Client: A tyrosine stands out among the helices at the binding site of my target, a carrier domain-containing protein from Actinomycetes.

The target sequence: MSEMNSAAVKTGQTTSEWDPPFEATIRPYLPFLSPDSPLTGDADLPDLGLDSVGSVELLAALETAYGVRFKDDALKLENFASPDLIWRTLQEKTEPDD

My starting nanobody: QVQLVESGGGVVQAGGSLRLSCAASGSSVFIIRMAWYRQAPGNVRRLVAAITPGLGLINYEDSVRGRFTISRDNAENTVSLQMNSLKPEDTAIYYCNVGYFNLVTGEFDDSWGQGTQVTVSS

The predicted pose of the binder on its target:
């Protein structure tokens, strides 16, 4: 993994600090987000169609993609309200799987 | 597709040290996770250590914690395993595993090295 990937959002004043695999994992769970529309860090994911079932499925998909498990205190709907919140939760409230 | 080249194995006396290296190459991939596994004779392949750079996570099997250190080098396309205080039970074939996201196909996949033998004599 290169330094360029971790800094891919240096341009502009609004930045997304997540990796490309993160966004690729989230988009399928957002039926109301057009494929041509950018996903912003403060996007309201419930408004984009993420419901409670989708949130559970997204959590499992992220666990698989990153080889982690979310800790018990990460399993709150408010942690899935925006991409920035999910990314922060993924970084701060997971442990390695295996 | 990611290709892996492993090096650094060999024979060492108990209490000794070895450093394994695994160089990853490929185009249009984003490396998500780099890991070392090992397989002793008659046993299944088991995780030894893993690093997930985007999350800042490092994991070790309990029996190697404090003795082995996984790290990435400057280019971040090479993962190393520094193995100190080696014991005969560390004798195994060590395999590098790299999990990645294909930026062209949008698919997740992984690659395995061919393995390198580590033998710790008592």
């Amino acid at each position: 993994m290169s330094e360029m990937n971790s800094a891919a959002v240096k341009t502009g004043q609004t930045t997304s600090e997540w990796d490309p695999p993160f966004e690729a994992t989230i988009r399928p769970y957002l039926p109301f987000l057009s494929p041509d529309s950018p996903l912003t860090g403060d996007a309201d994911l419930p408004d984009l169609g993420l419901d409670s079932v989708g949130s559970v499925e997204l959590l499992a998909a992220l666990e698989t993609a990153y080889g982690v498990r979310f800790k018990d205190d990460a399993l709150k709907l408010e942690n899935f309200a925006s991409p920035d919140l999910i990314w922060r939760t993924l970084q701060e409230k997971t442990e390695p799987d295996d | 597709q990611v290709q892996l080249v492993e090096s650094g194995g060999g024979v060492v006396q108990a209490g000794g040290s070895l450093r394994l290296s695994c160089a990853a190459s490929g185009s249009s991939v984003f490396i998500i996770r780099m890991a070392w596994y090992r397989q002793a004779p008659g046993n299944v392949r088991r995780l030894v250590a893993a690093i997930t750079p985007g999350l800042g996570l490092i994991n070790y099997e309990d029996s190697v914690r404090g003795r082995f250190t996984i790290s990435r080098d400057n280019a971040e396309n090479t993962v190393s395993l520094q193995m100190n205080s080696l014991k005969p039970e560390d004798t195994a074939i060590y395999y590098c595993n790299v999990g990645y996201f294909n930026l062209v196909t949008g698919e997740f996949d992984d690659s395995w090295g061919q393995g390198t033998q580590v033998t710790v004599s008592s």

Consultant: Numbering is sequential along each chain, with no antibody scheme. All structures and effects here are computed, and none is confirmed by experiment. That tyrosine is the target's Tyr66. Replacements are always in the binder.

Client: Does F30I, in CDR1, do anything to binding?

Consultant: Yes, it is predicted to weaken it greatly. Phe30 lies against the target's Asp19, Pro20 and Pro21, whereas the mutant has no reliable placement. Prolines stack well against aromatic rings, which isoleucine cannot offer.

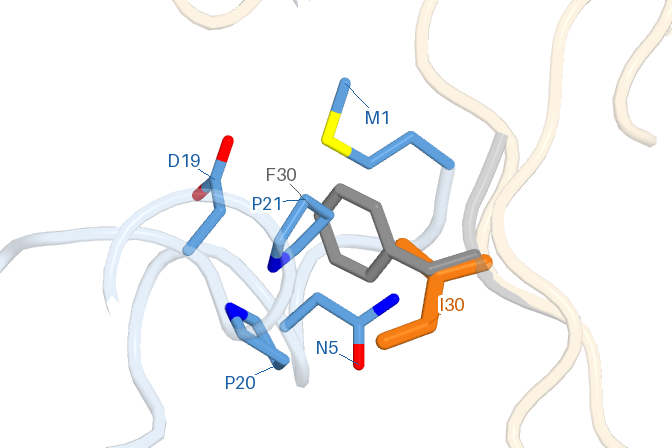
F30I overlaid on the earlier pose near Asp19, Pro20 and Pro21, with the old side chain gray, the new one orange and target residues blue. Throughout, dashed lines are the polar contacts of just the one model drawn; the text counts only contacts that most of the models share.

Client: What would you expect from D109G, in CDR3?

Consultant: Probably stronger binding, so this becomes the running best. Neither residue holds a steady target contact, but the binder's Phe101 gains packing on the target's Pro20. The effect may be indirect, through the loop's shape.

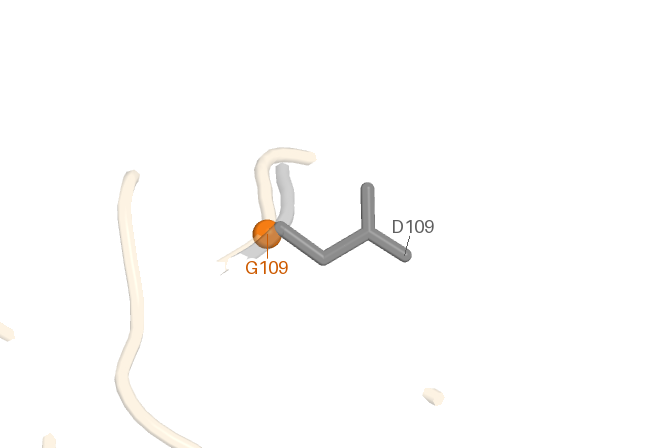
D109G, with no target residue close enough to draw.

Client: Give me a call on T52I/G99I: keep, cut or indifferent?

Consultant: Keep; predicted binding improves greatly, making a new running best. In CDR2, Thr52 grazes the target's Tyr66, while Ile52 also brushes Gly67, Val68 and Pro96. In CDR3, Gly99 has no steady contact, while Ile99 lightly touches the target from Thr64 to Gly67.

The binder's Arg33 gains packing on Gly67 and a hydrogen bond to the Asp97 backbone, and its Ala50 meets Pro96. Added nonpolar bulk may seat the interface better, but neither replacement can take sole credit.

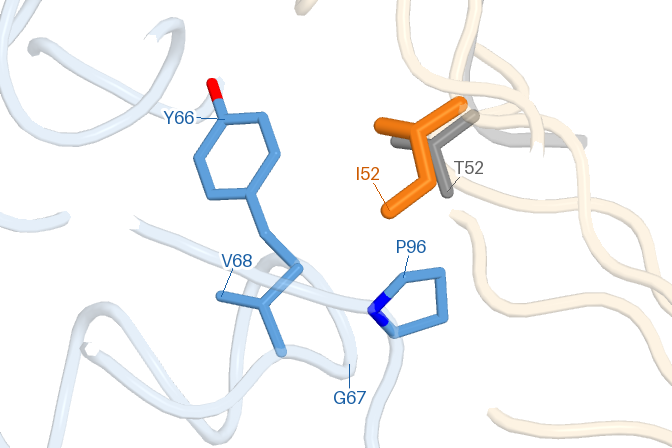
T52I beside the target's Tyr66, Gly67, Val68 and Pro96.

Client: Does R33Y, in CDR1, affect binding?

Consultant: Yes, the prediction is much weaker binding. Arg33 rests on the target's Gly67 and hydrogen-bonds to the backbones of Gly67 and Asp97. With tyrosine, no trustworthy pose emerges. A stiff ring probably cannot mimic arginine's flexible reach and multiple donors.

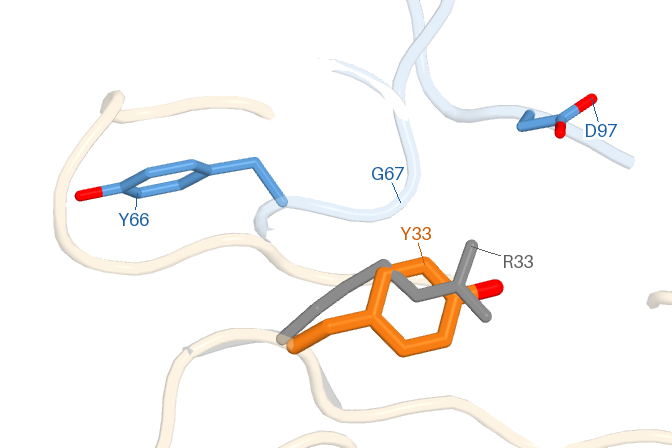
R33Y near the target's Tyr66, Gly67 and Asp97.

Client: And what would R33I do?

Consultant: Probably weaken binding sharply. Ile33 cannot make those hydrogen bonds and only skims the target's Tyr66 and Gly67. The pose shifts, with the binder's Leu57 meeting Glu95 and its Ala50 leaving Pro96. Hydrophobic bulk alone seems insufficient here.

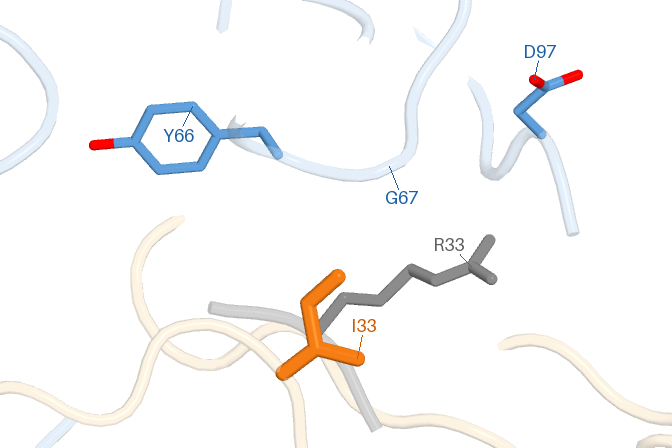
R33I near the target's Tyr66, Gly67 and Asp97.

Client: Keep or cut F30W?

Consultant: Indifferent; modelled binding is about flat, so Phe30 stays. Tryptophan covers the same target residues, Asp19, Pro20 and Pro21. That fits a need for an aromatic face, with no reward for a larger one.

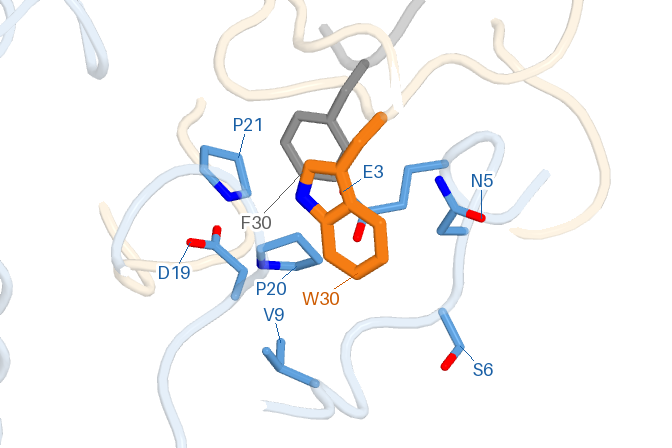
F30W with target residues including Asp19, Pro20 and Pro21.

Client: Does L57K/F101L change binding?

Consultant: Yes, it is predicted to weaken it. In CDR2, Leu57 lightly touches the target's Val68, Leu90, Gln91 and Thr94, while Lys57 packs against the last two and hydrogen-bonds to their backbones. In CDR3, Phe101 covers Pro20, Pro21 and Ala24, but Leu101 misses Ala24. The binder's Leu103 also loses Pro20. Lost packing may outweigh the new bonds, though the two effects are entangled.

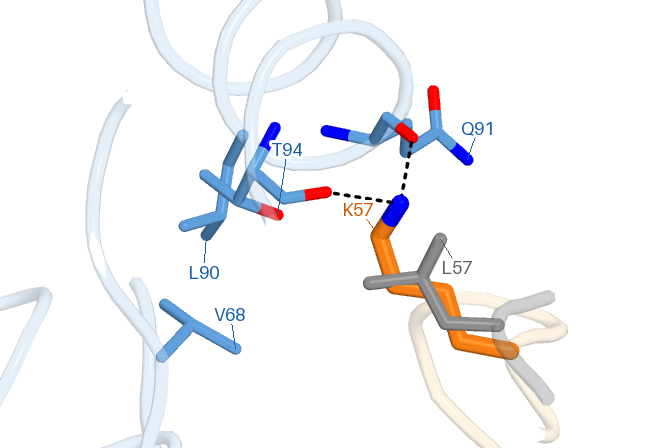
L57K beside the target's Val68, Leu90, Gln91 and Thr94.

Client: What do you expect of I32Y, in CDR1?

Consultant: Probably much weaker binding. Ile32 sits against the target's Pro21 and Tyr66. Tyrosine keeps both and adds packing and a backbone hydrogen bond at Ala65. Elsewhere, the binder's Ile52 gains Tyr66, and hydrogen bonds form to the target's Gln91 and Asp98.

However, the binder's Arg33 loses its Gly67 packing and Asp97 bond, and framework Leu47 leaves Asp98. The larger ring may gain local contacts at the expense of the overall fit.

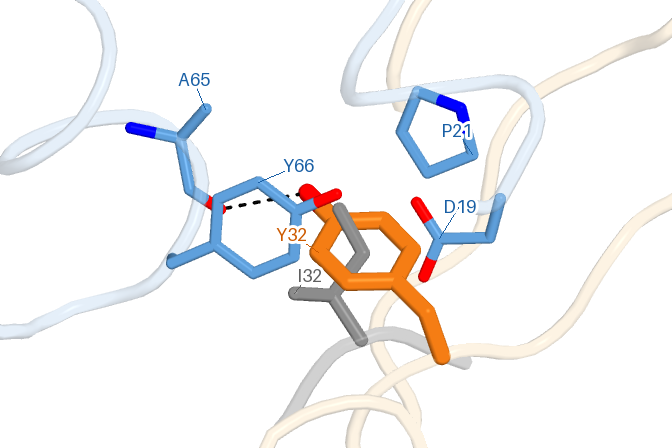
I32Y among the target's Asp19, Pro21, Ala65 and Tyr66.

Client: Your call on I32Y/L55I?

Consultant: Cut; predicted binding is far worse. Leu55, in CDR2, nestles among the target's Tyr66, Trp87, Leu90 and Gln91, but this mutant has no dependable pose. Since I32Y is already costly alone, this says little about isoleucine at 55.

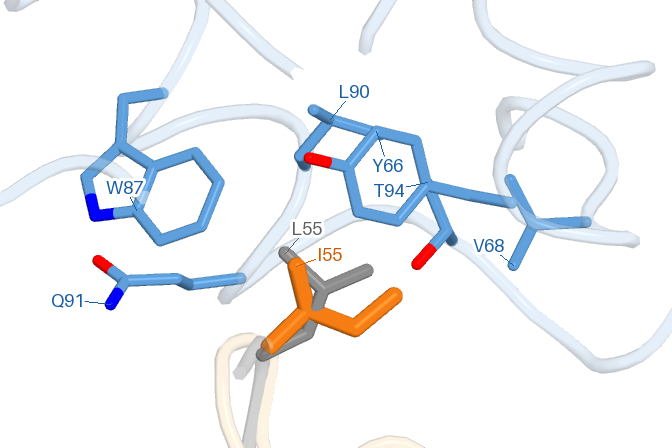
L55I with target residues including Tyr66, Trp87, Leu90 and Gln91.

Client: Does I52L do anything?

Consultant: Not really, it is predicted to be neutral, and Ile52 stays. Leucine trades several light touches for firmer packing on the target's Tyr66 and Val68, while the binder's Arg33 loses its packing on Gly67. Either branched shape seems acceptable.

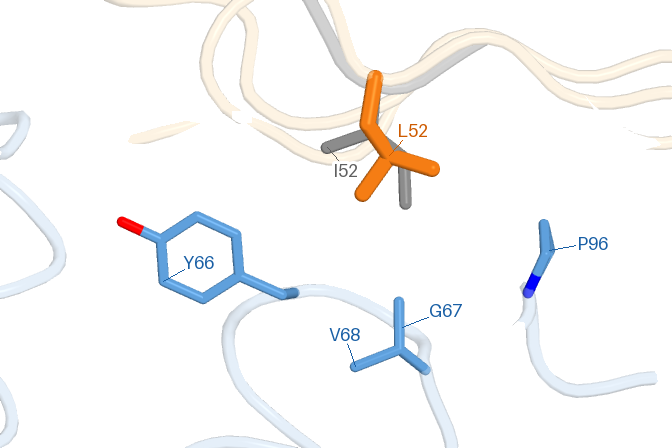
I52L beside the target's Tyr66, Gly67, Val68 and Pro96.

Client: What would I52M/L55F do to binding?

Consultant: Probably weaken it greatly. Ile52 and Leu55 both border the target's Tyr66, and with both replaced the binder finds no convincing placement. A longer chain and a bulkier ring might crowd that area, but either could be responsible.

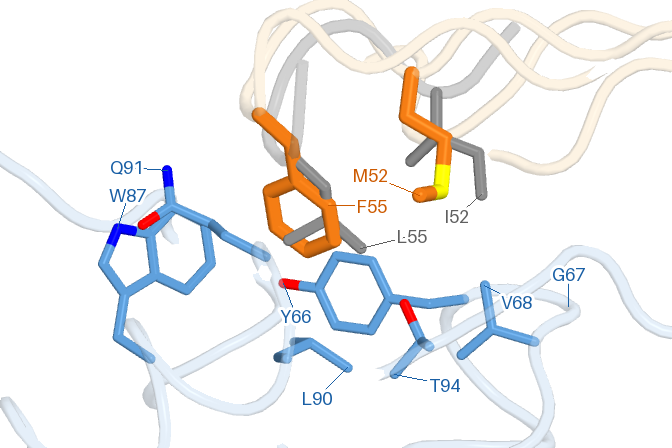
I52M/L55F with target residues including Tyr66, Val68, Trp87 and Leu90.

Client: Keep or cut N59W, in CDR2?

Consultant: Keep; computed binding improves, and this is now the running best. Asparagine and tryptophan both contact the target's Pro96, and the binder's Leu47 now joins in. The broad indole plausibly covers the proline better than a small amide does.

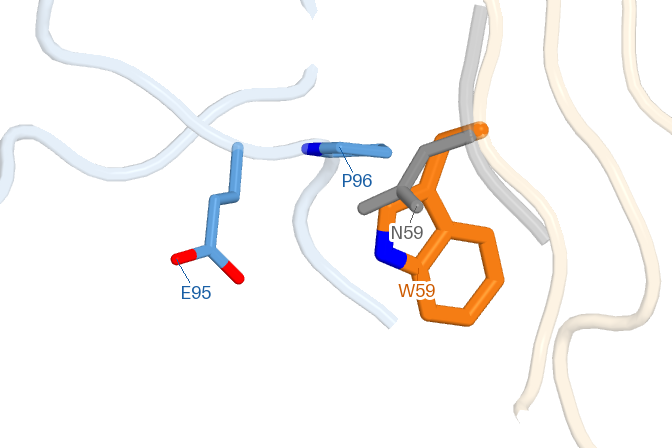
N59W beside the target's Glu95 and Pro96.

Client: Does F30A matter for binding?

Consultant: Yes, a large loss is predicted. Alanine holds no steady contact where phenylalanine covers the target's Asp19, Pro20 and Pro21. Together with the isoleucine and tryptophan mutants, this suggests that the ring matters.

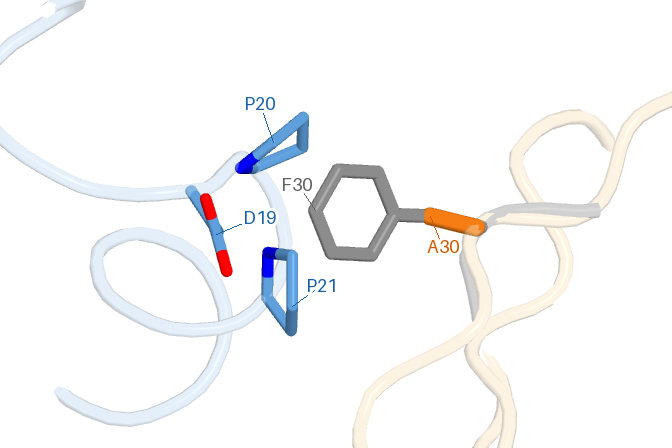
F30A near the target's Asp19, Pro20 and Pro21.

Client: What is your expectation for I32M/W59D?

Consultant: Probably far weaker binding. Ile32 by now contacts the target's Pro21, Ala65 and Tyr66, and methionine drops Ala65. Asp59 still touches Pro96 but brings a negative charge close to the target's Glu95. The binder's Phe30 and Phe101 lose Pro20, and its Leu47 loses Pro96. Repulsion and poorer packing could both contribute.

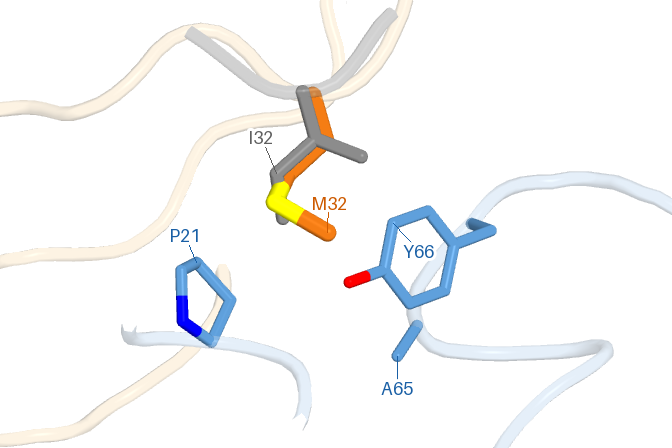
I32M beside the target's Pro21, Ala65 and Tyr66.

Client: Your call on A50H, in CDR2?

Consultant: Indifferent; predicted binding hardly moves, so Ala50 stays. Both residues contact the target's Pro96. The binder's Ile52 gains packing on Tyr66, while its Leu57 leaves Pro96 and its Arg33 loses both hydrogen bonds. Those bonds alone may therefore not explain arginine's value.

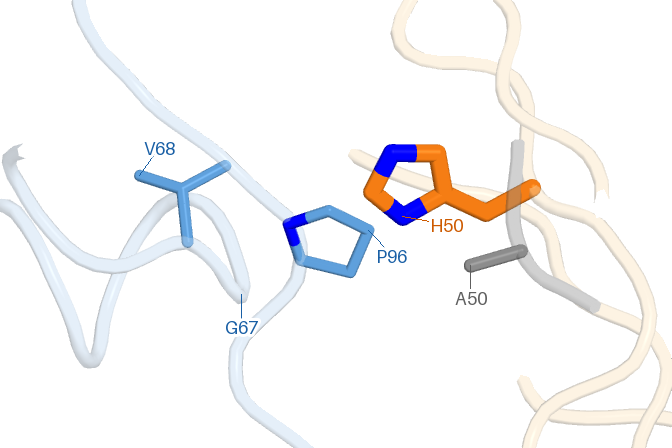
A50H near the target's Gly67, Val68 and Pro96.

Client: Does W59F/L103F alter binding?

Consultant: Yes, it is predicted to weaken it greatly. Phe59 keeps tryptophan's contact with the target's Pro96, and Phe103, in CDR3, keeps leucine's with Pro20. Yet the binder's Ala50 and Leu57 lose Pro96, and its Phe101 loses Pro20. The new shapes may disturb their neighbours, though the blame cannot be divided.

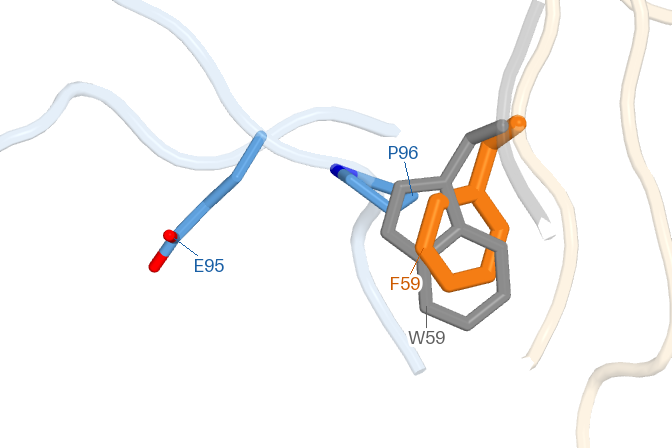
W59F beside the target's Glu95 and Pro96.

Client: Which design is best overall?

Consultant: The one carrying T52I/N59W/G99I/D109G. Its modelled interface is confident, and its predicted binding is far better than the starting design's.

Its sequence: QVQLVESGGGVVQAGGSLRLSCAASGSSVFIIRMAWYRQAPGNVRRLVAAIIPGLGLIWYEDSVRGRFTISRDNAENTVSLQMNSLKPEDTAIYYCNVIYFNLVTGEFGDSWGQGTQVTVSS

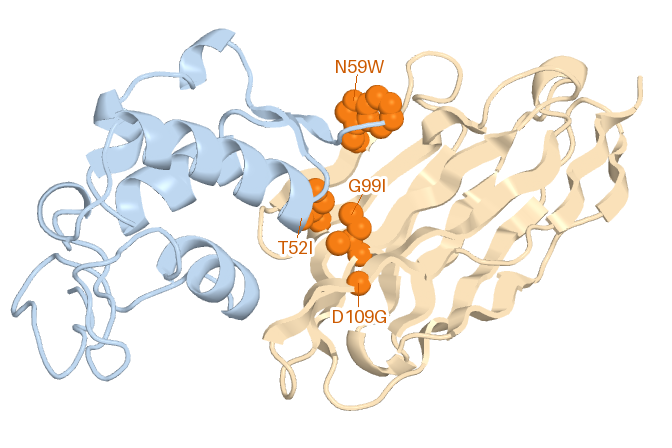
The final complex, with the target pale blue, the binder pale orange and side chains that differ from the start as orange spheres.

Client: So what does this target want from a binder?

Consultant: The predictions favor nonpolar cover for its prolines and the area around Tyr66. At the target's Pro20 and Pro21, they favor an aromatic at binder position 30, supported by Phe101, Leu103 and Phe108. Ile32 spans Pro21, Ala65 and Tyr66, while Leu55 sits by Tyr66 and Trp87, although its value is never tested alone.

They also favor Arg33 reaching the Gly67 and Asp97 backbones, isoleucine or leucine at 52 alongside Ile99, and Trp59 on Pro96, surrounded by Leu47, Ala50 and Leu57. Glycine beats aspartate at 109 without steady contact.

They argue against isoleucine or alanine at 30, tyrosine at 32, tyrosine or isoleucine at 33 and, less certainly, a negative charge near the target's Glu95. An extra hydrogen bond seems a poor trade when it costs established packing.